# Side-chain recognition between a minibinder and a macro domain

The target is a macro domain-containing protein from the Terrabacteria group.

Target sequence: MITWCNGDLLDANVSTLVNAVNTVGVMGKGIAAAFRAEFPDMFSDYSEACKRGDLKLGAMHVWEPPVTSTARRVVSFPTKAHWRSPSQIEYIESGMVDLVKVIVDLRINSIALPALGCGNGGLLWQDVRPVIESGLSRLTEVDCRVYVPESKNFG

Starting minibinder: NNRNRPLTPEEREYAEMYLEFRGDILSENTKKILRDLLEGKKTDISREEALELAMRMIEKEIEENRKLQ

Here is the predicted structure of the unmutated complex.
């Protein structure tokens, strides 16, 4: 079931969080800095995986917390090659196919996604939303929370 | 003449991240240039050229590592 949410993705009460990333292994300011701060081991894993060349557009990179931890799983979703490259809708389309496969394969029951490729990536939410909705539509038993771009102005 | 303009917030963010997380890939000269940029010092190359140099070094290393897989 898809729920369209406002607010902070990191506050979602779900087992798995999706982080929109580049393939060169740096996370900038804002939500990415919050991911680094909350998940330092995840960031180290992501950064080293990028250095090895393991992160590729169209494929998820999964970080599992230690077995003894209550930390949430983080799935890194590459939406751009590097920080100066724009995102393209095709990256979101192919990435959603792989994300759904990961959800099924890992038996994920609850997951939170950002507005993939929007903001710094340059994609319009009106173009991305249908791709996310179509990708998640068959996951009827999964609690899918999609965090929409926040409007700062009411009206 | 704009070779020594202030960094944009985005440029500053990436210069800092390159130094913190990719310093092992960058040459010592490139790291010195990035530190000089962050401190507002004059550099021999422009802000854009310095960041592009660092980015190309990082991208080259990642691509070479992909070929070894």
């Amino acid at each position: 079931m898809i729920t369209w949410c406002n607010g902070d993705l990191l506050d979602a009460n779900v087992s798995t969080l999706v982080n929109a990333v580049n393939t060169v292994g740096v996370m900038g300011k804002g939500i990415a800095a919050a991911f680094r701060a909350e998940f330092p081991d995840m960031f180290s894993d992501y950064s080293e995986a990028c250095k090895r060349g393991d992160l590729k557009l169209g494929a998820m990179h999964v970080w599992e917390p230690p077995v003894t931890s209550t930390a949430r799983r983080v799935v890194s979703f590459p939406t751009k090659a590097h920080w100066r490259s724009p995102s393209q809708i095709e990256y979101i389309e192919s990435g959603m196919v792989d994300l759904v496969k990961v959800i099924v394969d890992l038996r994920i029951n609850s997951i939170a996604l950002p507005a993939l490729g929007c903001g710094n990536g340059g994609l319009l939410w009106q173009d991305v939303r249908p791709v996310i909705e179509s990708g998640l539509s068959r996951l009827t038993e999964v609690d899918c929370r999609v965090y929409v771009p926040e409007s700062k102005n009411f009206g | 003449n704009n070779r020594n303009r202030p960094l944009t917030p985005e440029e500053r963010e990436y210069a800092e991240m390159y130094l913190e997380f990719r310093g092992d890939i960058l040459s010592e000269n490139t790291k010195k240039i990035l530190r000089d940029l962050l401190e507002g010092k004059k550099t021999d190359i422009s802000r854009e050229e310095a960041l592009e140099l660092a980015m190309r070094m990082i991208e080259k290393e990642i691509e070479e590592n992909r070929k070894l897989q």

Structures and outcomes alike are computational: a prediction, not an assay, stands behind each.

## Helices 1 and 3 of the binder

The first design makes two changes to helix 1 of the starting binder, Phe21→Tyr and Arg22→Tyr. The predicted outcome for binding is a decline relative to the template, meaning the best design so far. One change adds a hydroxyl to a ring, and the other trades a flexible cation for a neutral aromatic group. Neither sequence can be placed reliably on the target, so contacts cannot explain the difference.

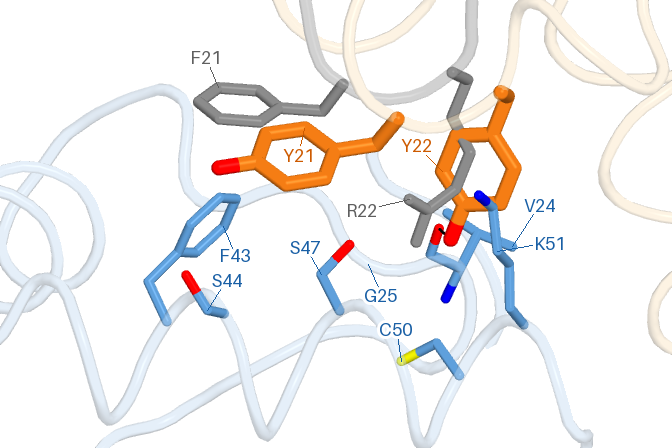
Arg22→Tyr and Phe21→Tyr, with old side chains in gray, new ones in orange, and target residues including Gly25, Phe43 and Lys51 in blue. Throughout, dashed lines are the polar contacts of just the one model drawn; the text follows the consensus of the predictions, so the two can differ.

The design pairing Glu10→Thr with Arg22→Tyr should bind less tightly than the template, by prediction. Threonine removes a negative charge from helix 1 and is generally less comfortable in a helix than glutamate. The binder's placement remains uncertain, however, and the decline cannot be assigned to either change.

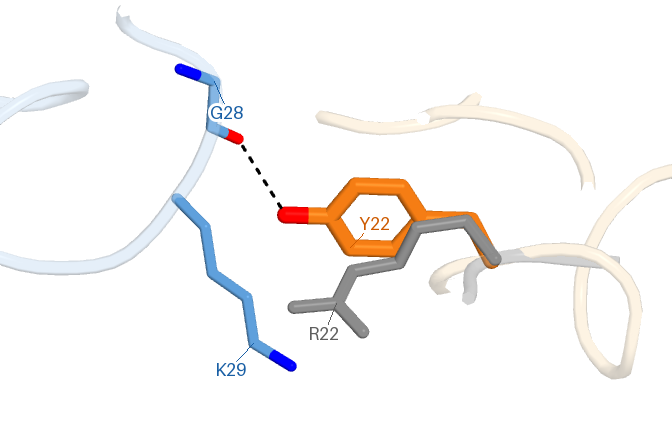
Arg22→Tyr beside target Gly28 and Lys29, with the old binder laid onto the new pose.

According to the prediction, a design with Tyr14→Leu and Glu59→Arg binds worse than the template. Helix 1 loses an aromatic ring and its hydroxyl, while a charge on helix 3 is reversed. Again no dependable arrangement emerges from which to read a cause.

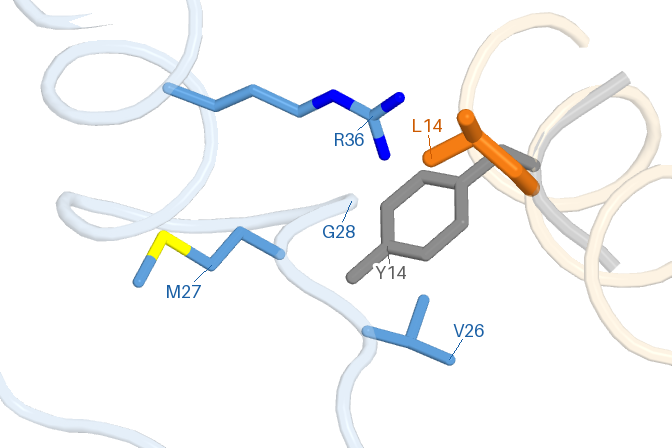
Tyr14→Leu with target Val26, Met27, Gly28 and Arg36, the old binder superposed on the new pose.

Evaluating Glu10→Pro together with Glu59→Gly suggests poorer predicted binding. Proline lacks a backbone hydrogen-bond donor and glycine makes the chain more flexible, so helices 1 and 3 may each be loosened as they lose a charge. This is only an inference from chemistry, since the binding geometry is unresolved.

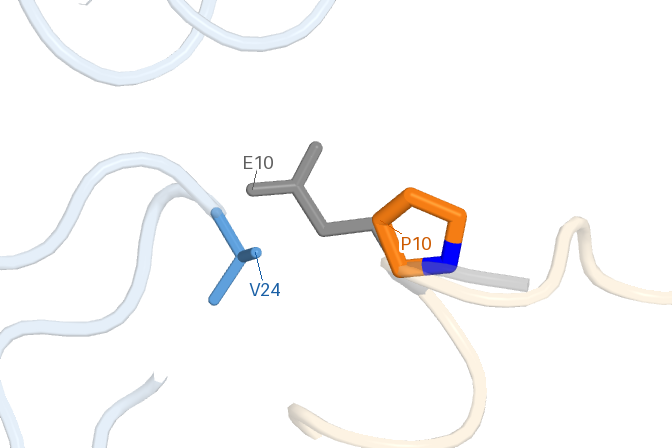
Glu10→Pro near target Val24, with the old binder laid onto the new pose.

A single change is made to helix 1, Glu13→Lys. The computed outcome for binding is a decline. An acid becomes a base, but without a trustworthy placement before or after, no partner for either can be identified. The starting sequence remains the template.

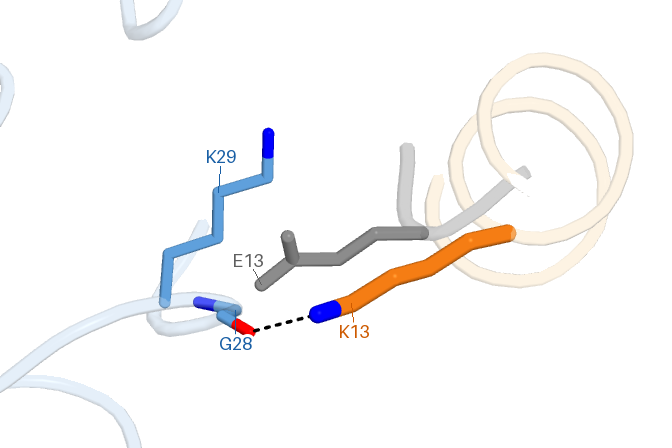
Glu13→Lys with target Gly28 and Lys29.

The design combining Arg22→Tyr with Arg66→Ser is expected to bind more tightly than the template. The binder now takes a well-defined position. Its Tyr22, on helix 1, hydrogen-bonds to the backbone of target Gly25 and lies against target Gly25, Val26, Cys50 and Lys51. Its Ser66, on helix 3, rests against target Arg52.

Tyrosine suits such a site because its ring can cover nonpolar atoms while its hydroxyl meets exposed backbone. Removing two arginines may also ease repulsion near the target's Lys51 and Arg52. Neither change earns the credit alone, particularly as Tyr22 also appears in two poorer designs. Both are carried forward in the new template.

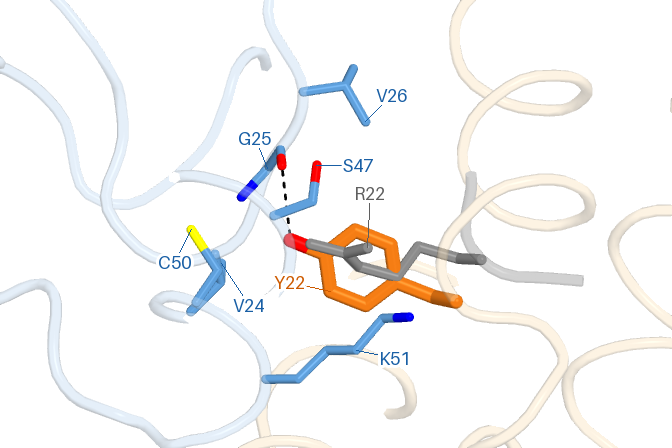
Arg22→Tyr among target Val24, Gly25, Val26, Cys50 and Lys51.

## Contacts with the target's Arg84, Phe43 and Lys29

According to the prediction, the Leu51→Met design binds far worse than the template. Binder Leu51, on helix 3, leans against target Arg84, whose side chain offers a nonpolar stretch as well as a charge. With methionine, the binder loses its definite placement. A longer, more flexible chain may be a poor substitute for leucine's compact shape.

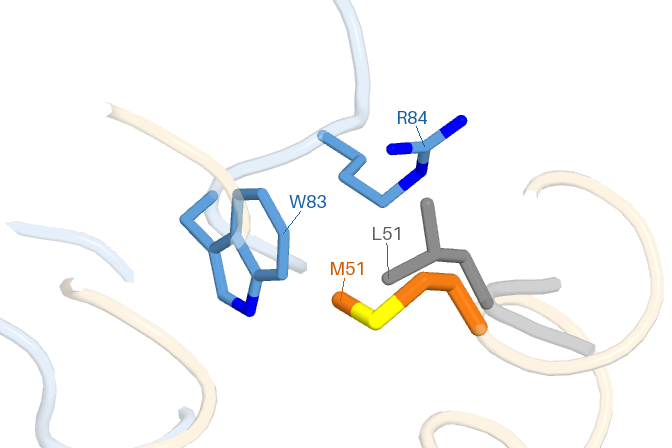
Leu51→Met beside target Trp83 and Arg84.

Modelling Leu51→Ile suggests much poorer binding. Isoleucine has the same atoms as leucine but branches nearer the backbone, and the arrangement that includes the contact with target Arg84 is no longer reliably found. Taken with methionine, this implies that hydrophobicity is not enough here and that leucine's particular shape may matter.

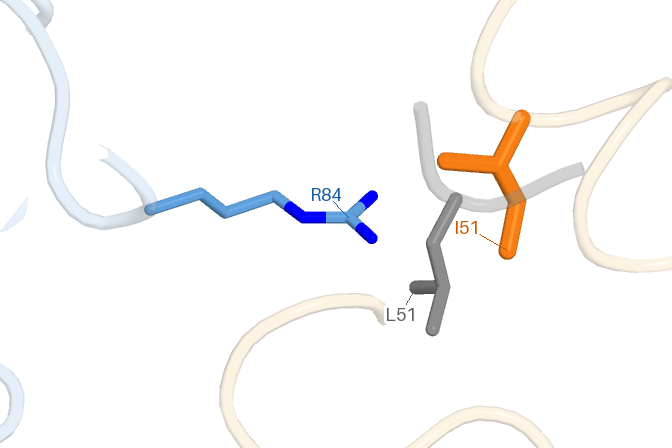
Leu51→Ile beside target Arg84.

Two changes are made to helix 1, Glu10→Thr and Phe21→Tyr. The predicted outcome for binding is a steep decline. In the template, binder Glu10 forms a salt bridge with target Lys29 and also contacts target Trp83. Binder Phe21 sets its ring against target Phe43, while its backbone hydrogen-bonds to target Lys51. The new design has no settled position. The lost charge, the added hydroxyl or both could be responsible.

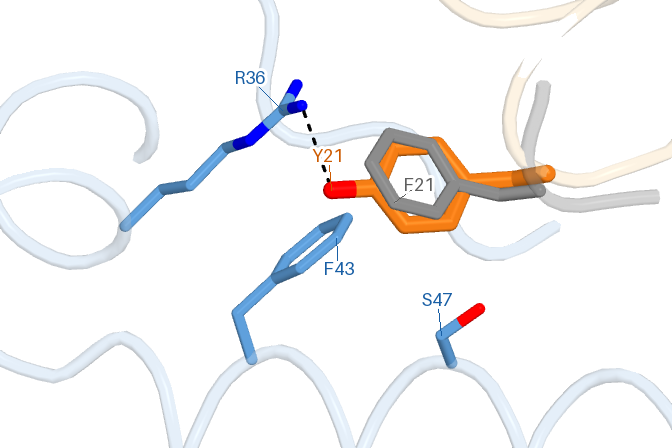
Phe21→Tyr with target Arg36, Phe43 and Ser47.

The Phe21→Ala design is expected to bind far less tightly than the template. Alanine favors helices and could in principle keep the backbone hydrogen bond to target Lys51, yet the binder's placement becomes uncertain. The likely loss is the ring, since a methyl group cannot supply the same nonpolar surface against target Phe43.

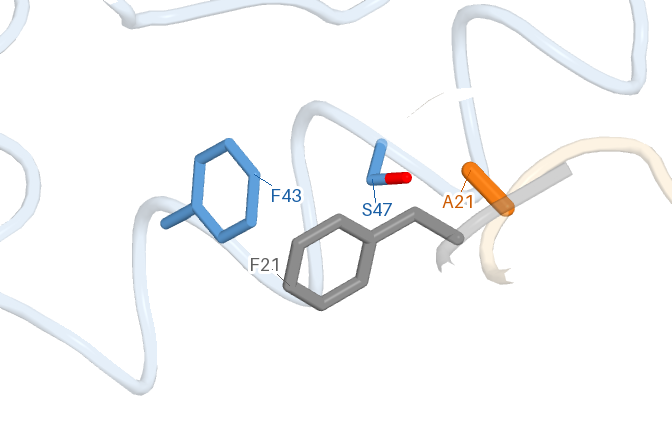
Phe21→Ala with target Phe43 and Ser47.

According to the prediction, the Glu10→Ala design binds much worse than the template. Alanine has neither the carboxylate that pairs with target Lys29 nor glutamate's reach toward target Trp83, and no dependable complex results. Position 10 thus matters on its own. Because alanine sits well in a helix, the missing interactions are a likelier cause than damage to the fold.

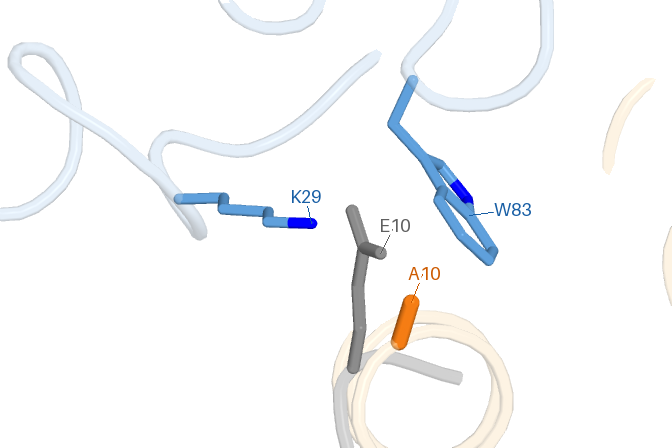
Glu10→Ala near target Lys29 and Trp83, with the variant laid onto the template's pose.

## Helix 3 and position 21 of the binder

Evaluating Ile58→Tyr suggests far poorer predicted binding. Binder Ile58, on helix 3, only grazes target Val24, so a larger residue might seem able to add contact. Instead, the tyrosine design cannot be positioned with confidence. So slight an original contact hardly explains the result; the ring may crowd the interface or disturb the binder's own packing.

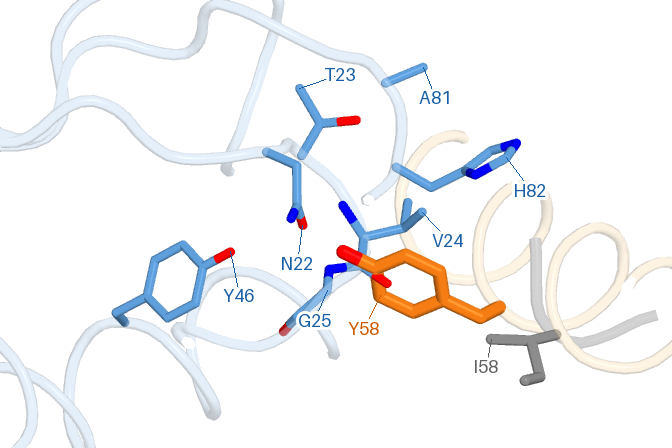
Ile58→Tyr superposed on the template's pose, with target residues including Val24, Tyr46 and His82.

A change is made at the next position, Glu59→Ala. The computed outcome for binding is a large decline. Binder Glu59 lies against target Val24 and His82 without forming a salt bridge, and shortening it leaves the binding geometry undefined. A charged residue can contribute through its length and surface, which may be what alanine fails to replace.

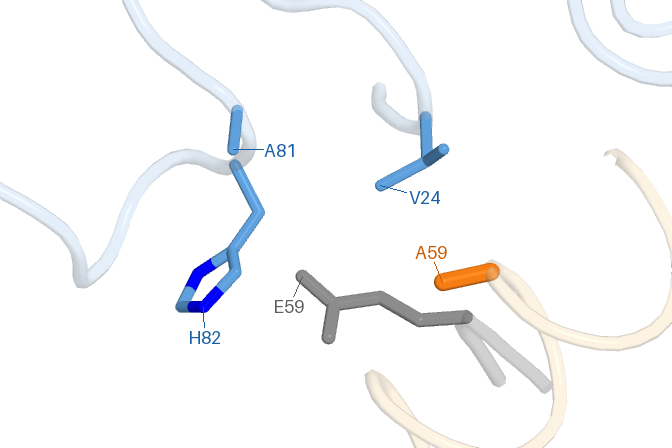
Glu59→Ala with target Val24, Ala81 and His82, the variant laid onto the template's pose.

The Phe21→Arg design should, by prediction, bind far less tightly than the template. The helix 1 ring that meets target Phe43 gives way to a flexible cation, and the binder has no clear placement. Positive charge may be unwelcome near target Lys51. Since small alanine and large arginine both fare badly, the simplest shared explanation is loss of the aromatic contact.

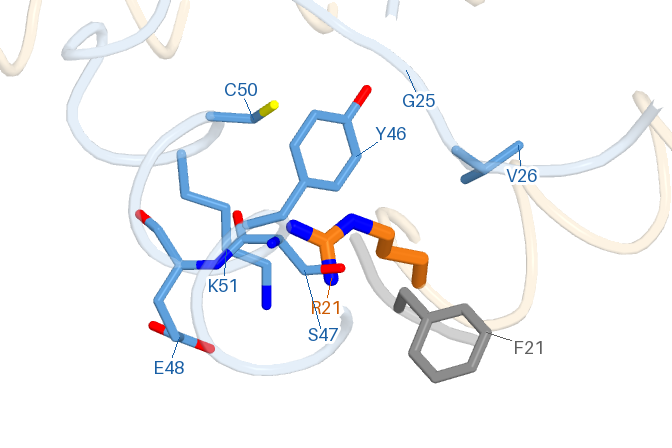
Arginine from Phe21→Arg on the template's pose, with target residues including Val26, Cys50 and Lys51.

According to the prediction, the Asn65→Ile design binds far worse than the template. Binder Asn65, late in helix 3, hydrogen-bonds to the backbone of target Lys51. Isoleucine's side chain cannot make such a bond, and the complex is no longer well defined. This edge of the interface appears to need a polar partner for the target's backbone.

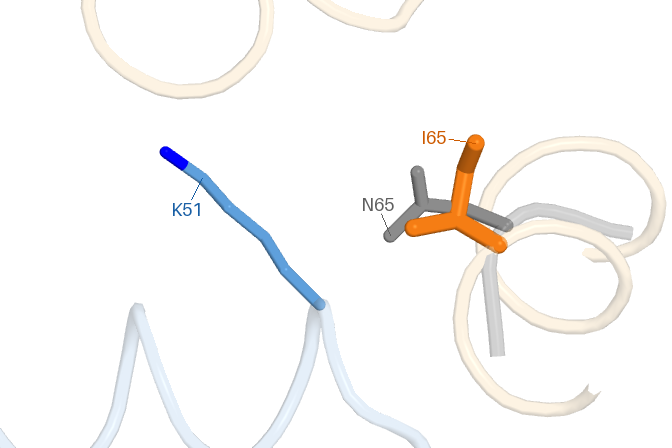
Asn65→Ile near target Lys51, with the variant laid onto the template's pose.

Modelling Glu52→Asp suggests much better binding. Binder Glu52, on helix 3, has no consistent contact with the target, whereas Asp52 forms a salt bridge with target Arg84. The charge is unchanged, but a chain shorter by one methylene may hold it in a better position with less freedom to wander.

The contacts also shift elsewhere. Binder Tyr14 gains contact with target Lys29, and binder Tyr22 with target Val24. Meanwhile binder Glu48 gives up its salt bridge to target Arg84, and binder Met55 leaves target Trp83. The arginine therefore exchanges partners, and the benefit may come partly from a reseating of the whole binder. This design becomes the template.

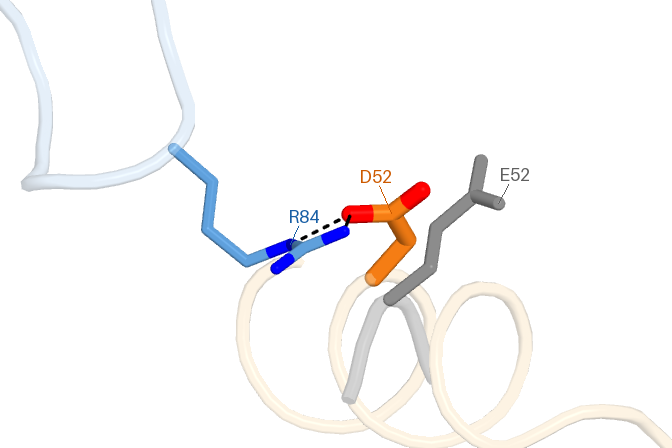
Glu52→Asp beside target Arg84.

A change is made to helix 3 of this template, Ile58→Met. The predicted outcome for binding is a sharp decline. Binder Ile58 still only brushes target Val24, yet methionine leaves the placement unreliable. Target contacts again explain little. With both a bulky ring and a flexible chain disfavored, isoleucine's branched shape may be what supports the local structure.

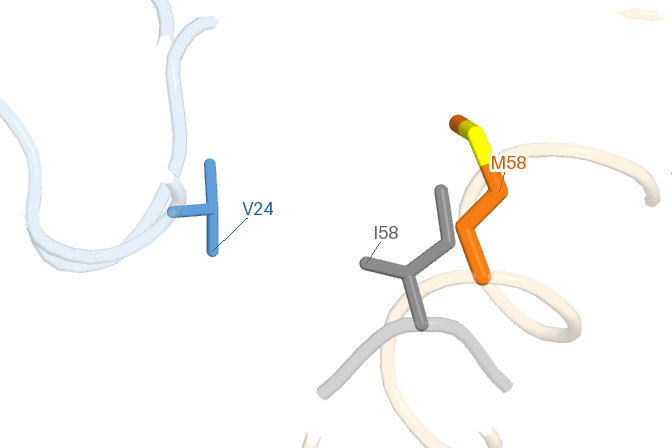
Ile58→Met beside target Val24.

## The binder's loop after helix 1

The Asp24→Tyr design is expected to bind far less tightly than the template. From this loop, binder Asp24 forms a salt bridge with target Lys51. Tyrosine removes the negative charge and adds bulk, and no reliable arrangement is found. The ion pair probably helps to locate the loop in a way that a neutral ring cannot.

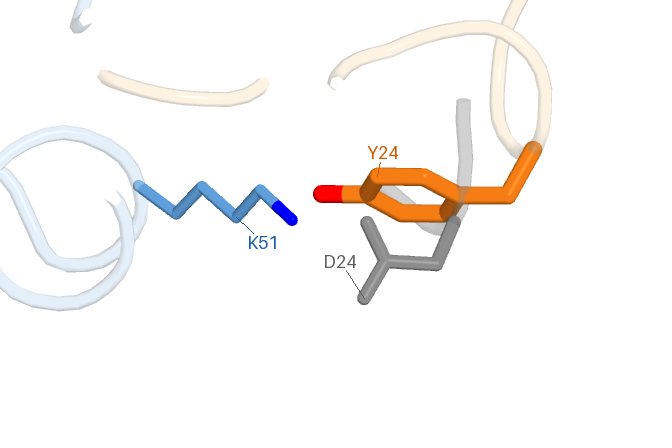
Asp24→Tyr beside target Lys51.

According to the prediction, the Ile25→Val design binds much worse than the template. Binder Ile25 rests against target Lys51, while valine, one carbon smaller, keeps no consistent target contact.

Helix 1 also rearranges its contacts. Binder Tyr14 loses target Lys29, and binder Met17 loses target Gly28 while gaining Phe43. Binder Tyr18 moves its hydrogen bond from the backbone of target Val24 to target Trp83, and binder Tyr22 picks up a bond to that backbone. These new contacts evidently do not compensate, which suggests that isoleucine's extra reach helps to seat the neighboring helix.

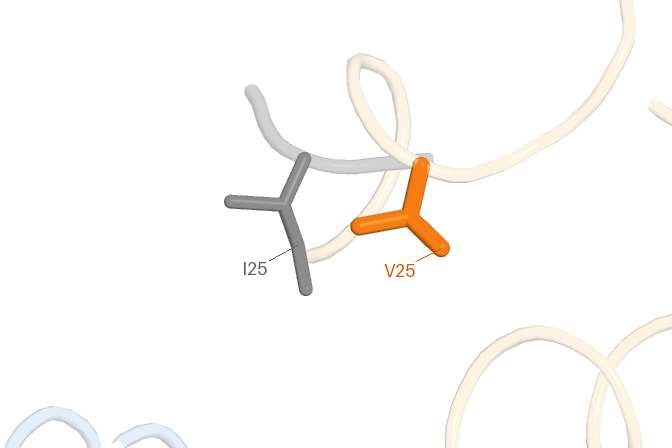
Ile25→Val, with the old binder laid onto the new pose and no target residue close enough to be drawn.

## The interface as a whole

The best design overall carries Arg22→Tyr, Arg66→Ser and Glu52→Asp. It is predicted to bind far better than the starting binder, and its interface is modelled with confidence.

Final sequence: NNRNRPLTPEEREYAEMYLEFYGDILSENTKKILRDLLEGKKTDISREEALDLAMRMIEKEIEENSKLQ

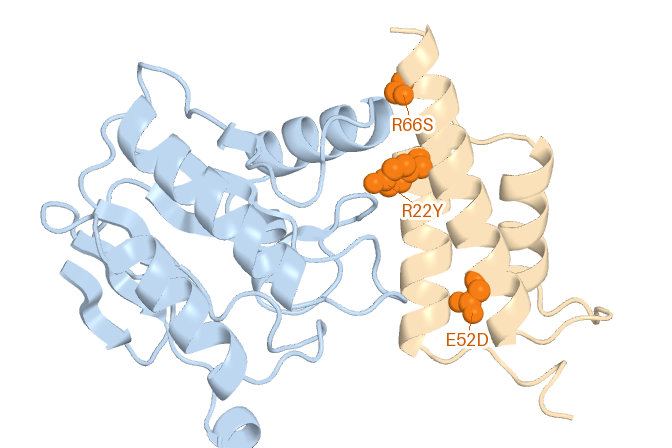
The whole final complex, with the target in pale blue, the binder in pale orange, and side chains that differ from the start as orange spheres.

The predictions favor a largely aromatic face on helix 1, laid over the target loop from Val24 to Lys29. Binder Tyr14 and Tyr18 both contact target Val26 and Trp83, with binder Met17 covering target Val26 and Gly28. Tyrosines at binder positions 18 and 22 also hydrogen-bond to the loop's backbone. Phenylalanine is favored at position 21, against target Val26 and Phe43.

Around this face, the predictions favor acids opposite the target's basic residues: binder Glu10 for Lys29, Asp24 for Lys51 and Asp52 for Arg84, where aspartate does much better than glutamate. Each of these bases also has a packing partner on the binder, respectively Tyr14, Ile25 and Leu51. Further along helix 3, Met55 and Glu59 meet target His82, Ile62 meets target Val24, and Asn65 supplies a polar group for the backbone of target Lys51. Ser66 is retained, although its separate value is unknown and binder Gln69 makes the final contact with target Arg52.

The predictions disfavor removing the acids at binder positions 10, 24 and 59, replacing the ring at 21 with alanine or arginine, and exchanging the amide at 65 for a hydrocarbon. They also argue against treating nonpolar residues as interchangeable: at Ile25, Leu51 and Ile58, even a close chemical relative brings a large loss in predicted binding.